How does a small helical protein hold on to a surface that is largely acidic, with only modest nonpolar patches? Carboxylates are comfortable in water, so a binder has to offer them well-placed partners while finding something to pack against. That was the problem at this site on an HTH hxlR-type domain-containing protein, where aspartates shared a helix with small hydrophobic residues, and a glutamate sat beside a nearby loop.

The target sequence: MSNRAGLASAVRDSGLPSAFGILGKKWNGQILAALCEGPMKYSDLRRSVGPITDSVLSDRLGDLANAGLIERAQASMRPSHITYALSPQGDAIQPILDDLAVWAATNL

The starting design, a three-helix minibinder of 71 residues: SSRIVRVLRRILRSIIREYRSGGDRRRIVKRGPKFLYKVLRAIESVTDPEDRRELERIKEEIEDLLKRLAQ

In silico complex, binder last:
């Protein structure tokens, strides 16, 4: 009886819900993976991620920035000069994404 | 080529790009050996001779990079 409540609590406290709150959302993993290769303009990022709409991409970039995982830089007032890069916090995900990709290629 | 080969090739490209862009050498030195280990495990597990040959090339490329970093 108590083991089920204890197991549920252990999962909630493990950090996995926070991690999958980010990675479980469509496109977020792909956006982060693309930025692992270096800073990108919005148009290059959109192309790299695939058939994502501008509305959805804008929302996901906002979410990732609010989570502290990416940084937005604008060299001028023109929107085409906006670039996105992983923050130091976001950059720490790179070895995890590498492992996940290898695991998936091996097992799925 | 198989999916594991494509994935490892993509990761290698990312490591090389970080090196060429003047990235943090300390980070590349950590990332490289971990990547090499994954390549070695894949060489042991693949059965397709063509995949093994491609993985051996990936192995050589990362080993060469790690050699340059050790200088």
């Amino acid at each position: 009886m108590s083991n089920r409540a204890g197991l549920a609590s252990a999962v909630r406290d493990s950090g996995l819900p926070s991690a999958f709150g980010i990675l479980g959302k469509k496109w977020n993993g792909q956006i982060l993976a693309a930025l692992c290769e270096g800073p990108m303009k919005y148009s290059d990022l959109r192309r790299s991620v695939g058939p994502i709409t501008d509305s959805v991409l804008s929302d996901r970039l906002g979410d990732l920035a609010n989570a502290g995982l990416i940084e937005r830089a604008q060299a001028s007032m023109r929107p085409s000069h906006i670039t996105y890069a992983l923050s130091p916090q976001g950059d720490a995900i790179q070895p995890i994404l590498d492992d996940l990709a290898v695991w998936a290629a091996t097992n799925l | 080529s198989s999916r594991i080969v494509r994935v490892l090739r993509r990761i290698l490209r990312s490591i090389i790009r970080e090196y060429r862009s003047g990235g943090d050498r300390r980070r590349i030195v950590k990332r490289g050996p971990k990547f090499l280990y994954k390549v070695l495990r894949a060489i042991e597990s693949v059965t397709d001779p063509e995949d093994r040959r491609e993985l051996e090339r990936i192995k050589e490329e990362i080993e060469d990079l790690l050699k340059r970093l050790a200088q």

Every structure and every effect on binding here came from a structure prediction model, so they are presumably sensible guesses, but none was measured. A script chose the mutations, all in the binder, and made each variant from the best design so far, called the baseline.

The first variant combined E18M in helix 1 with R31L in helix 2. Binder Glu18 had only grazed target Gln94, whereas Arg31 had hydrogen-bonded to that glutamine and formed a salt bridge with target Asp98. By the score, the pair was far inferior to the start, and the model could not place the binder with confidence. Leucine can make neither of the arginine's polar contacts, a plausible cause, although the methionine may have contributed.

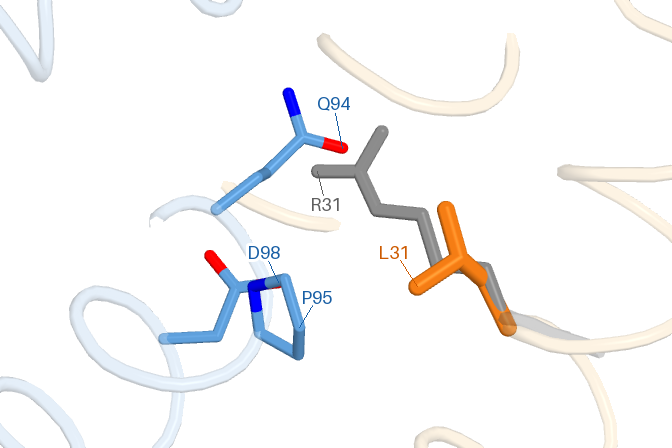
R31L near target Gln94, Pro95 and Asp98, overlaid on the earlier pose, with the old side chain gray, the new one orange and target residues blue. In every panel, a dashed line is a polar contact in that particular model; some don't hold up in repeat predictions, and the text doesn't count them.

Next came P33A, K38L and R68E. Of the three original residues, only Lys38 had steadily touched the target, pairing with its Asp99 and lying against its Val102. This variant was inferior and had no reliable binding pose. Losing a polar partner for the aspartate was the simplest explanation, though the other mutations could have acted through the binder's fold or charge.

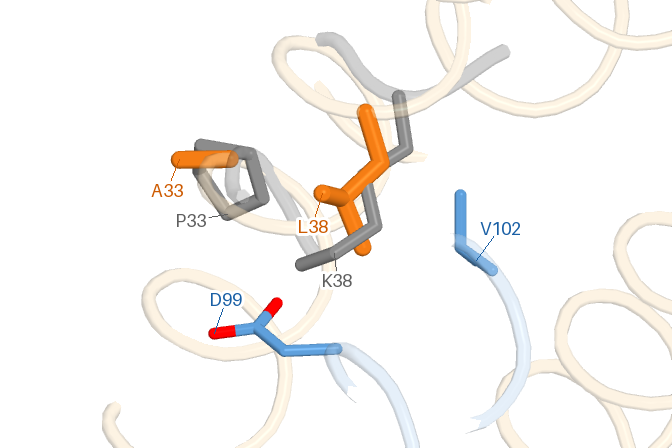
K38L and P33A, shown with target Asp99 and Val102.

R17A trimmed a helix 1 arginine that had rested on target Glu37 and hydrogen-bonded to its backbone. The score was essentially unchanged. Alanine hardly reached the glutamate, which suggested that the arginine's contacts were worth little in this design.

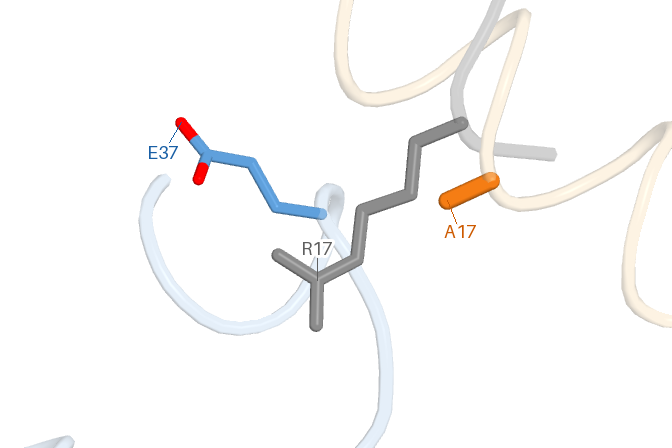
R17A beside target Glu37.

R17S exchanged the same arginine, with its hold on target Glu37, for a small polar residue. It came out about level with the baseline, which stayed in place. Serine kept a hydrogen bond to the Glu37 backbone, and binder Ser14 gained one to the backbone of target Cys36, so short side chains apparently could serve here too.

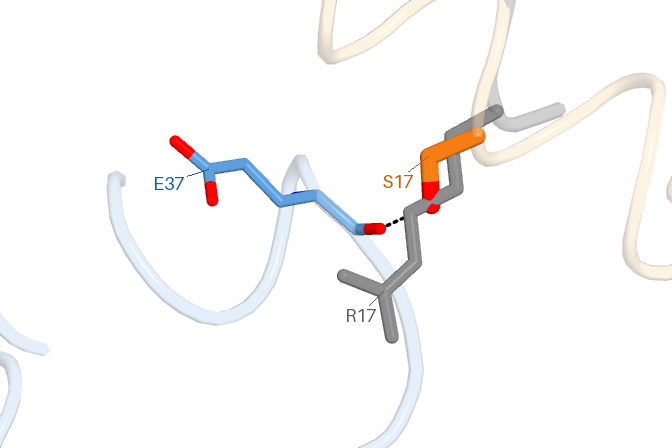
R17S beside target Glu37.

With K38H, an imidazole ring replaced the lysine that had spanned target Asp99 and Val102. This variant was superior by the score and became the baseline. His38 hydrogen-bonded to the aspartate and still lay against the valine, while binder Lys34, one turn away, picked up a salt bridge to Asp99. The benefit may have come from giving that aspartate two partners without sacrificing the nonpolar contact.

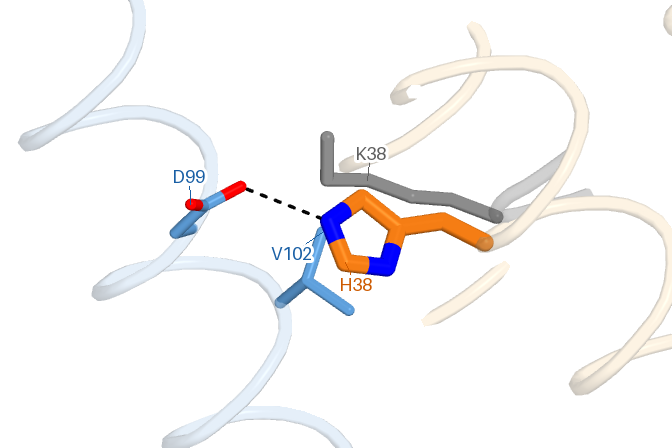
K38H with target Asp99 and Val102.

R3I and V7F altered the beginning of helix 1. Binder Arg3 had touched target Ala105 and bonded to the backbone of Ala104, and binder Val7 had sat against target Ala101 and Val102. The result was inferior by a wide margin, with no dependable docking. Phenylalanine may have been too bulky where the helices approached closely, but its effect could not be separated from the loss of the arginine.

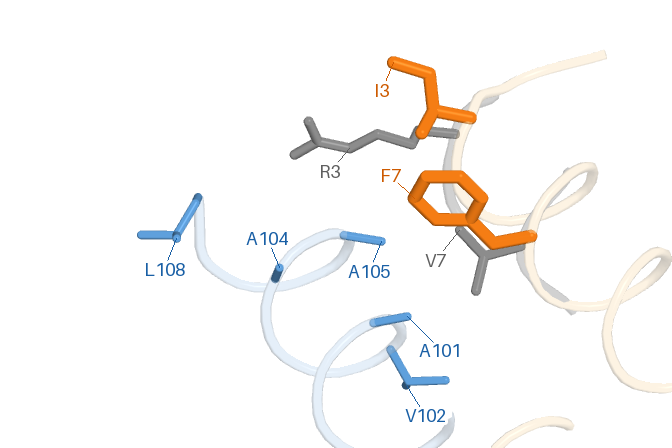
V7F and R3I overlaid on the earlier pose, near target Ala101, Val102, Ala104 and Ala105.

Another variant carried S14D, R17K and K34E. In the baseline, Ser14 hydrogen-bonded to target Gln94, while Arg17 and Lys34 formed salt bridges with target Glu37 and Asp99, respectively. The score put it far below the baseline, and its position on the target was uncertain. Two new carboxylates facing an acidic surface probably caused repulsion.

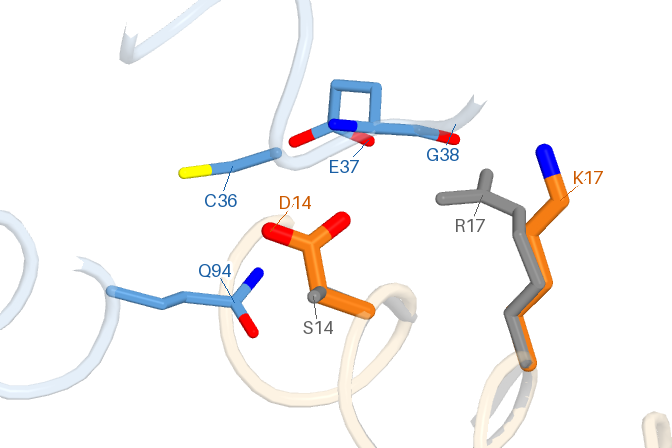
S14D and R17K overlaid on the earlier pose, near target Cys36, Glu37, Gly38 and Gln94.

V7R, I11L and R27P arrived together. Val7 had contacted target Ala101 and Val102, Ile11 had leaned on target Asp98, and Arg27 had hydrogen-bonded to target Gln94 and the Asp91 backbone. This combination proved far inferior, and no convincing complex emerged. A long charged residue in a snug nonpolar spot was one suspect, and a proline that could distort helix 2 was another.

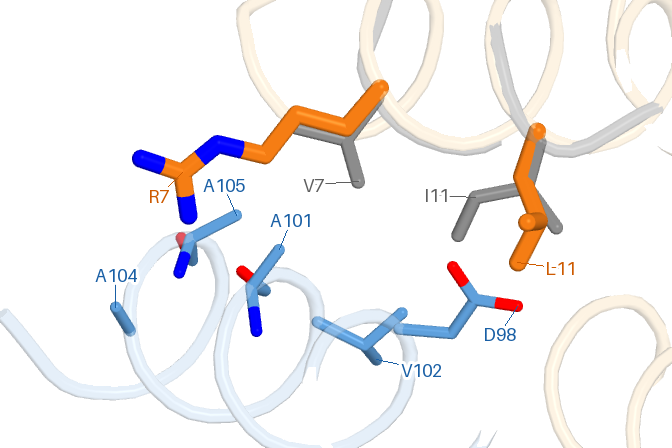
V7R and I11L overlaid on the earlier pose, near target Asp98, Ala101, Val102 and Ala105.

The next set was R3K, S21R and R27I. Ser21 had made no lasting contact, whereas Arg3 had engaged target Ala104 and Ala105, and Arg27 target Asp91 and Gln94. The variant scored as superior, so all three mutations were carried forward. Lys3 stayed against Ala105, Ile27 rested on Asp91, and Arg21 brushed target Gly38 and Pro39. Binder Val7 and Arg31 gained packing on target Ala105 and Pro95, respectively, although some other contacts disappeared. The binder may have settled into a better fit, but no single mutation could be credited.

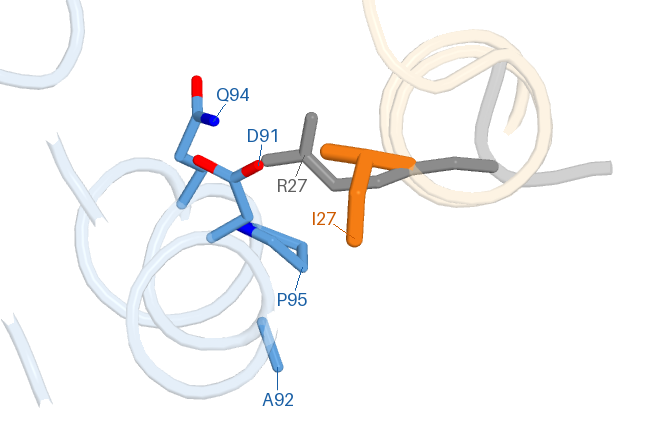
R27I among target Asp91, Ala92, Gln94 and Pro95.

E18N shortened and neutralized a glutamate that had hydrogen-bonded to target Gln94 while sitting near the like charge of target Asp91. Superior by the score, it became the new baseline. Asn18 kept the bond to Gln94, nestled against target Cys36, Glu37 and Gly38, and hydrogen-bonded to the backbone of the first two, using its own backbone for Glu37. Binder Arg17 and Arg21 both gained salt bridges to that glutamate. Removing a negative charge probably let this end of helix 1 settle against the target's loop.

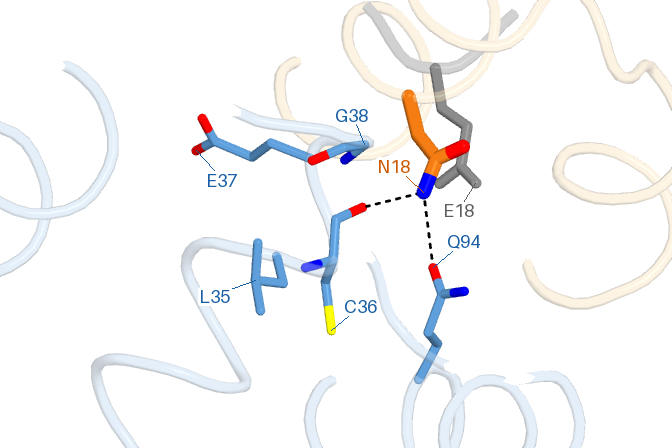
E18N near target Cys36, Glu37, Gly38 and Gln94, with the old binder overlaid on the new pose.

I27N and H38G changed two sites in helix 2. Ile27 by now only skimmed target Gln94, while His38 still held target Asp99 and Val102. The variant was markedly inferior. Asn27 skimmed the glutamine much as before, but the glycine made no steady contact, and binder Asn18 lost several of its contacts with target Cys36 and Glu37. H38G seemed the likelier cause, since glycine both removes a side chain and tends to loosen a helix, but it was not tested alone.

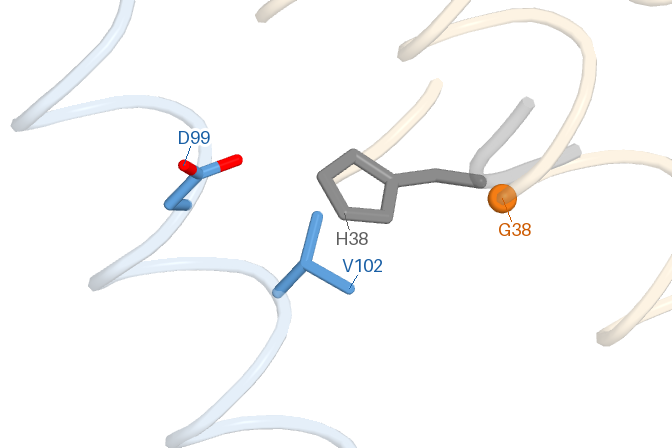
H38G opposite target Asp99 and Val102.

R31T replaced the arginine that linked three target residues: Gln94, Asp98 and, through its backbone, Cys36. The score fell steeply. Threonine just reached target Pro95, and binder Asn18 lost its hydrogen bonds to the target backbone. Arginine's length and multiple hydrogen-bond donors apparently tied the two parts of the site together in a way that a short, branched residue could not.

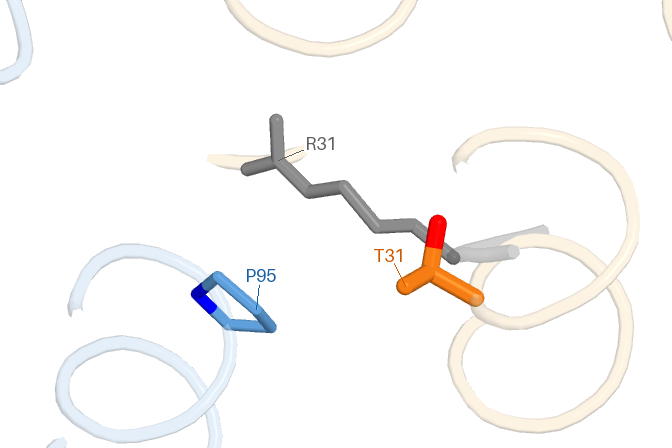
R31T near target Pro95, with the old binder overlaid on the new pose.

R21L, R31A and K34I swapped three basic residues for nonpolar ones. The originals had formed salt bridges with target Glu37, Asp98 and Asp99, in that order. This variant, too, was far inferior, and the model found no trustworthy arrangement for it. Taking partners from three carboxylates was the likely reason, though the R31T result suggested that losing Arg31 might have sufficed.

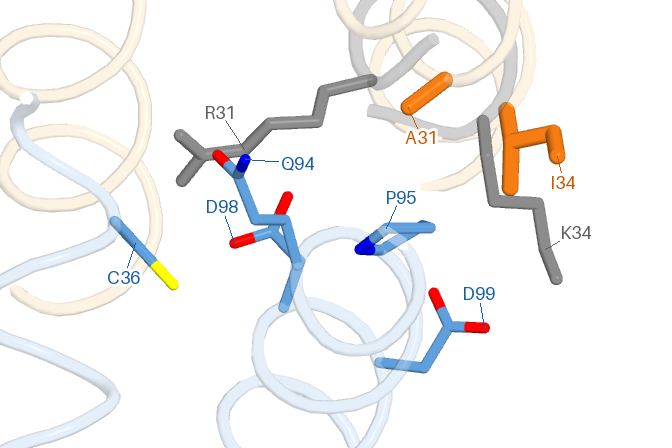
R31A and K34I overlaid on the earlier pose, near target Cys36, Gln94, Asp98 and Asp99.

H38R put a full positive charge where histidine had hydrogen-bonded to target Asp99 and touched Val102. By the score it was greatly inferior. Arg38 formed a salt bridge with the aspartate and kept the valine contact, so the local contacts did not explain the drop. Farther away, binder Asn18 lost its bonds to target Cys36 and Glu37, hinting that the longer side chain had shifted the whole binder.

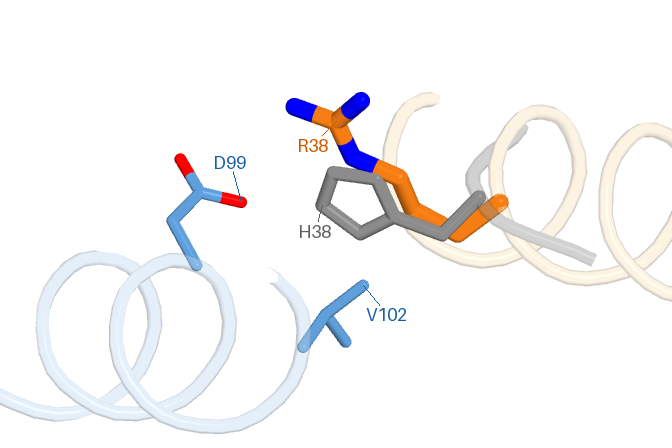
H38R with target Asp99 and Val102.

P33K and K34R changed neighbors in helix 2. Pro33 had no regular contact with the target, and Lys34 had paired with target Asp99. The double mutant was superior and took over as the baseline. Arg34 preserved the salt bridge, Lys33 stayed out of the interface, and binder Ile27 and Arg31 gained packing against target Asp91 and Asp98, respectively. Removing a proline may have made the helix more regular, or arginine may have suited the aspartate better. The gain came even though binder Asp24 now lay near the like-charged Asp91.

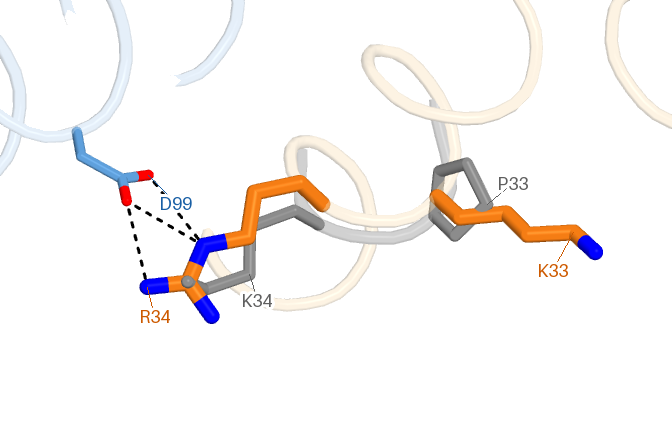
K34R and P33K, shown with target Asp99.

I4V removed one carbon from a helix 1 residue that had lightly touched target Val102, Ala105 and Thr106. It was roughly tied with the baseline and was not kept. Val4 packed against the alanine and threonine, but this edge of the interface seemed to accept either side chain.

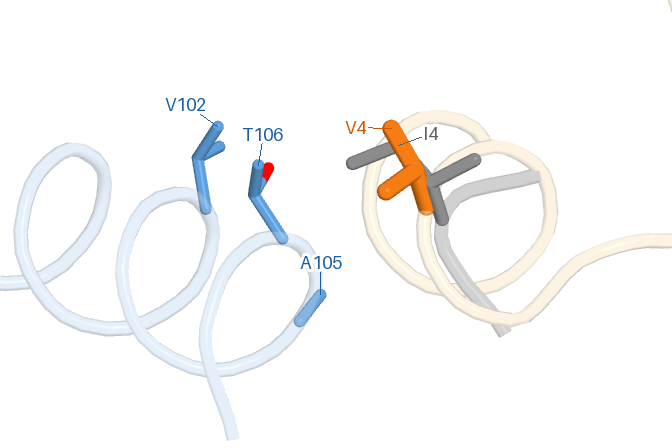
I4V near target Val102, Ala105 and Thr106.

In the variant with R10G, R21A and V39T, only Arg21 had been in steady contact, bonding to the backbone of target Glu37 and lying on Gly38. The score hardly moved, and the baseline stood. Ala21 made only glancing contact with the loop, and the other two new residues had no steady partners. Binder Asn18 regained a bond to target Cys36 while losing one to Gln94. Arg21 thus looked dispensable, at least in this combination.

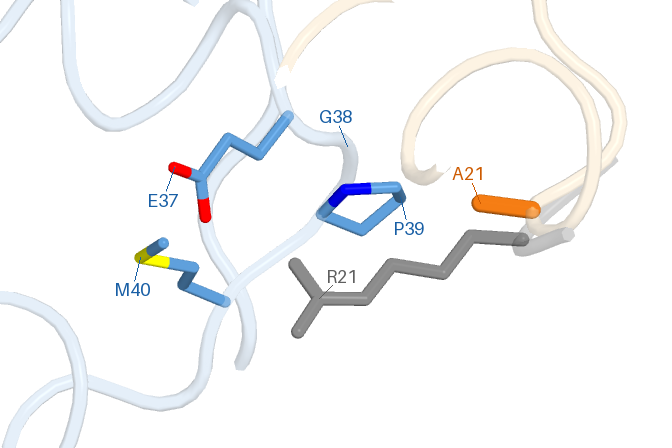
R21A beside target Glu37, Gly38, Pro39 and Met40.

R17A was then tried on the current baseline, where the arginine both packed against target Glu37 and formed a salt bridge with it. This time the mutation was inferior. Alanine scarcely touched the glutamate, binder Asn18 lost its hold on the same residue, and binder Arg31 lost its bond to target Cys36. An arginine that had been expendable at the start had apparently become part of a network, a reminder that a mutation's effect depends on its surroundings.

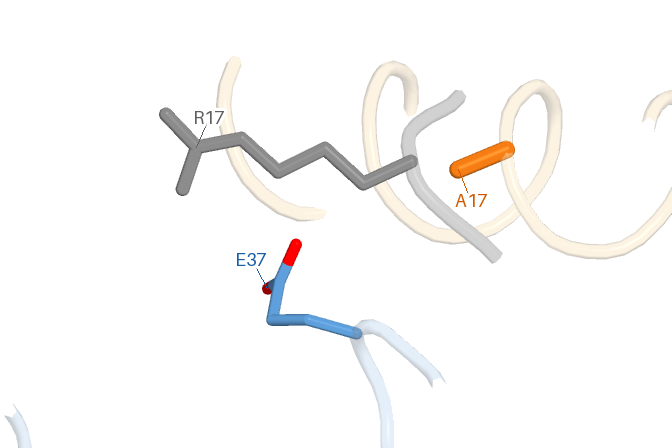
R17A next to target Glu37.

K3R restored the original residue where lysine had rested on target Ala105. The two designs were comparable by the score, and lysine stayed. Arginine made the same contact, presumably because both side chains offer a similar hydrocarbon stem.

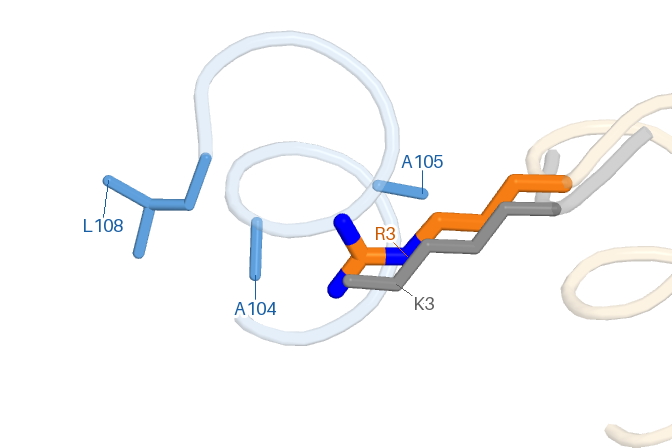
K3R near target Ala104, Ala105 and Leu108.

The best design overall was therefore the one that added P33K and K34R to the earlier R3K, E18N, S21R, R27I and K38H. It was far superior to the start by the score, and its interface was predicted with confidence.

Its sequence: SSKIVRVLRRILRSIIRNYRRGGDRRIIVKRGKRFLYHVLRAIESVTDPEDRRELERIKEEIEDLLKRLAQ

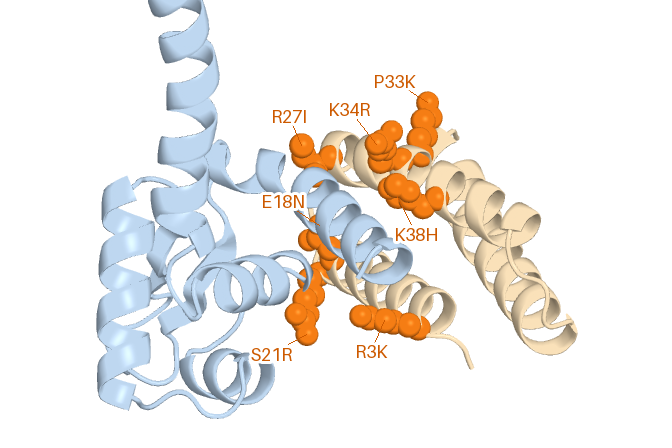
The whole final complex, with the target pale blue, the binder pale orange and the side chains that differ from the start as orange spheres.

For this target, the predictions favored a binder that met the acidic residues with partners of the right shape as well as the right charge. At the center was binder Arg31, reaching target Gln94, Asp98 and the Cys36 backbone. The small neutral amide of binder Asn18 fitted against target Glu37 and Gln94, with binder Arg17 supplying a salt bridge to the glutamate. Target Asp99 was best served by a basic residue at binder position 34 together with histidine at 38, which outscored both lysine and arginine. Modest hydrophobic side chains at binder positions 7, 11 and 27 lined the target helix, while positions 3, 4 and 21 allowed some variation.

The predictions disfavored shortening Arg31, replacing His38, or trimming Arg17 once the contacts around Asn18 had formed. Less certainly, because those mutations came in groups, they also argued against acidic residues at binder positions 14 and 34, bulky ones at 7, and proline at 27. Across several variants, weaker predicted binding went with a loosened grip on the backbone of target Cys36 and Glu37, even when the mutation lay far from it.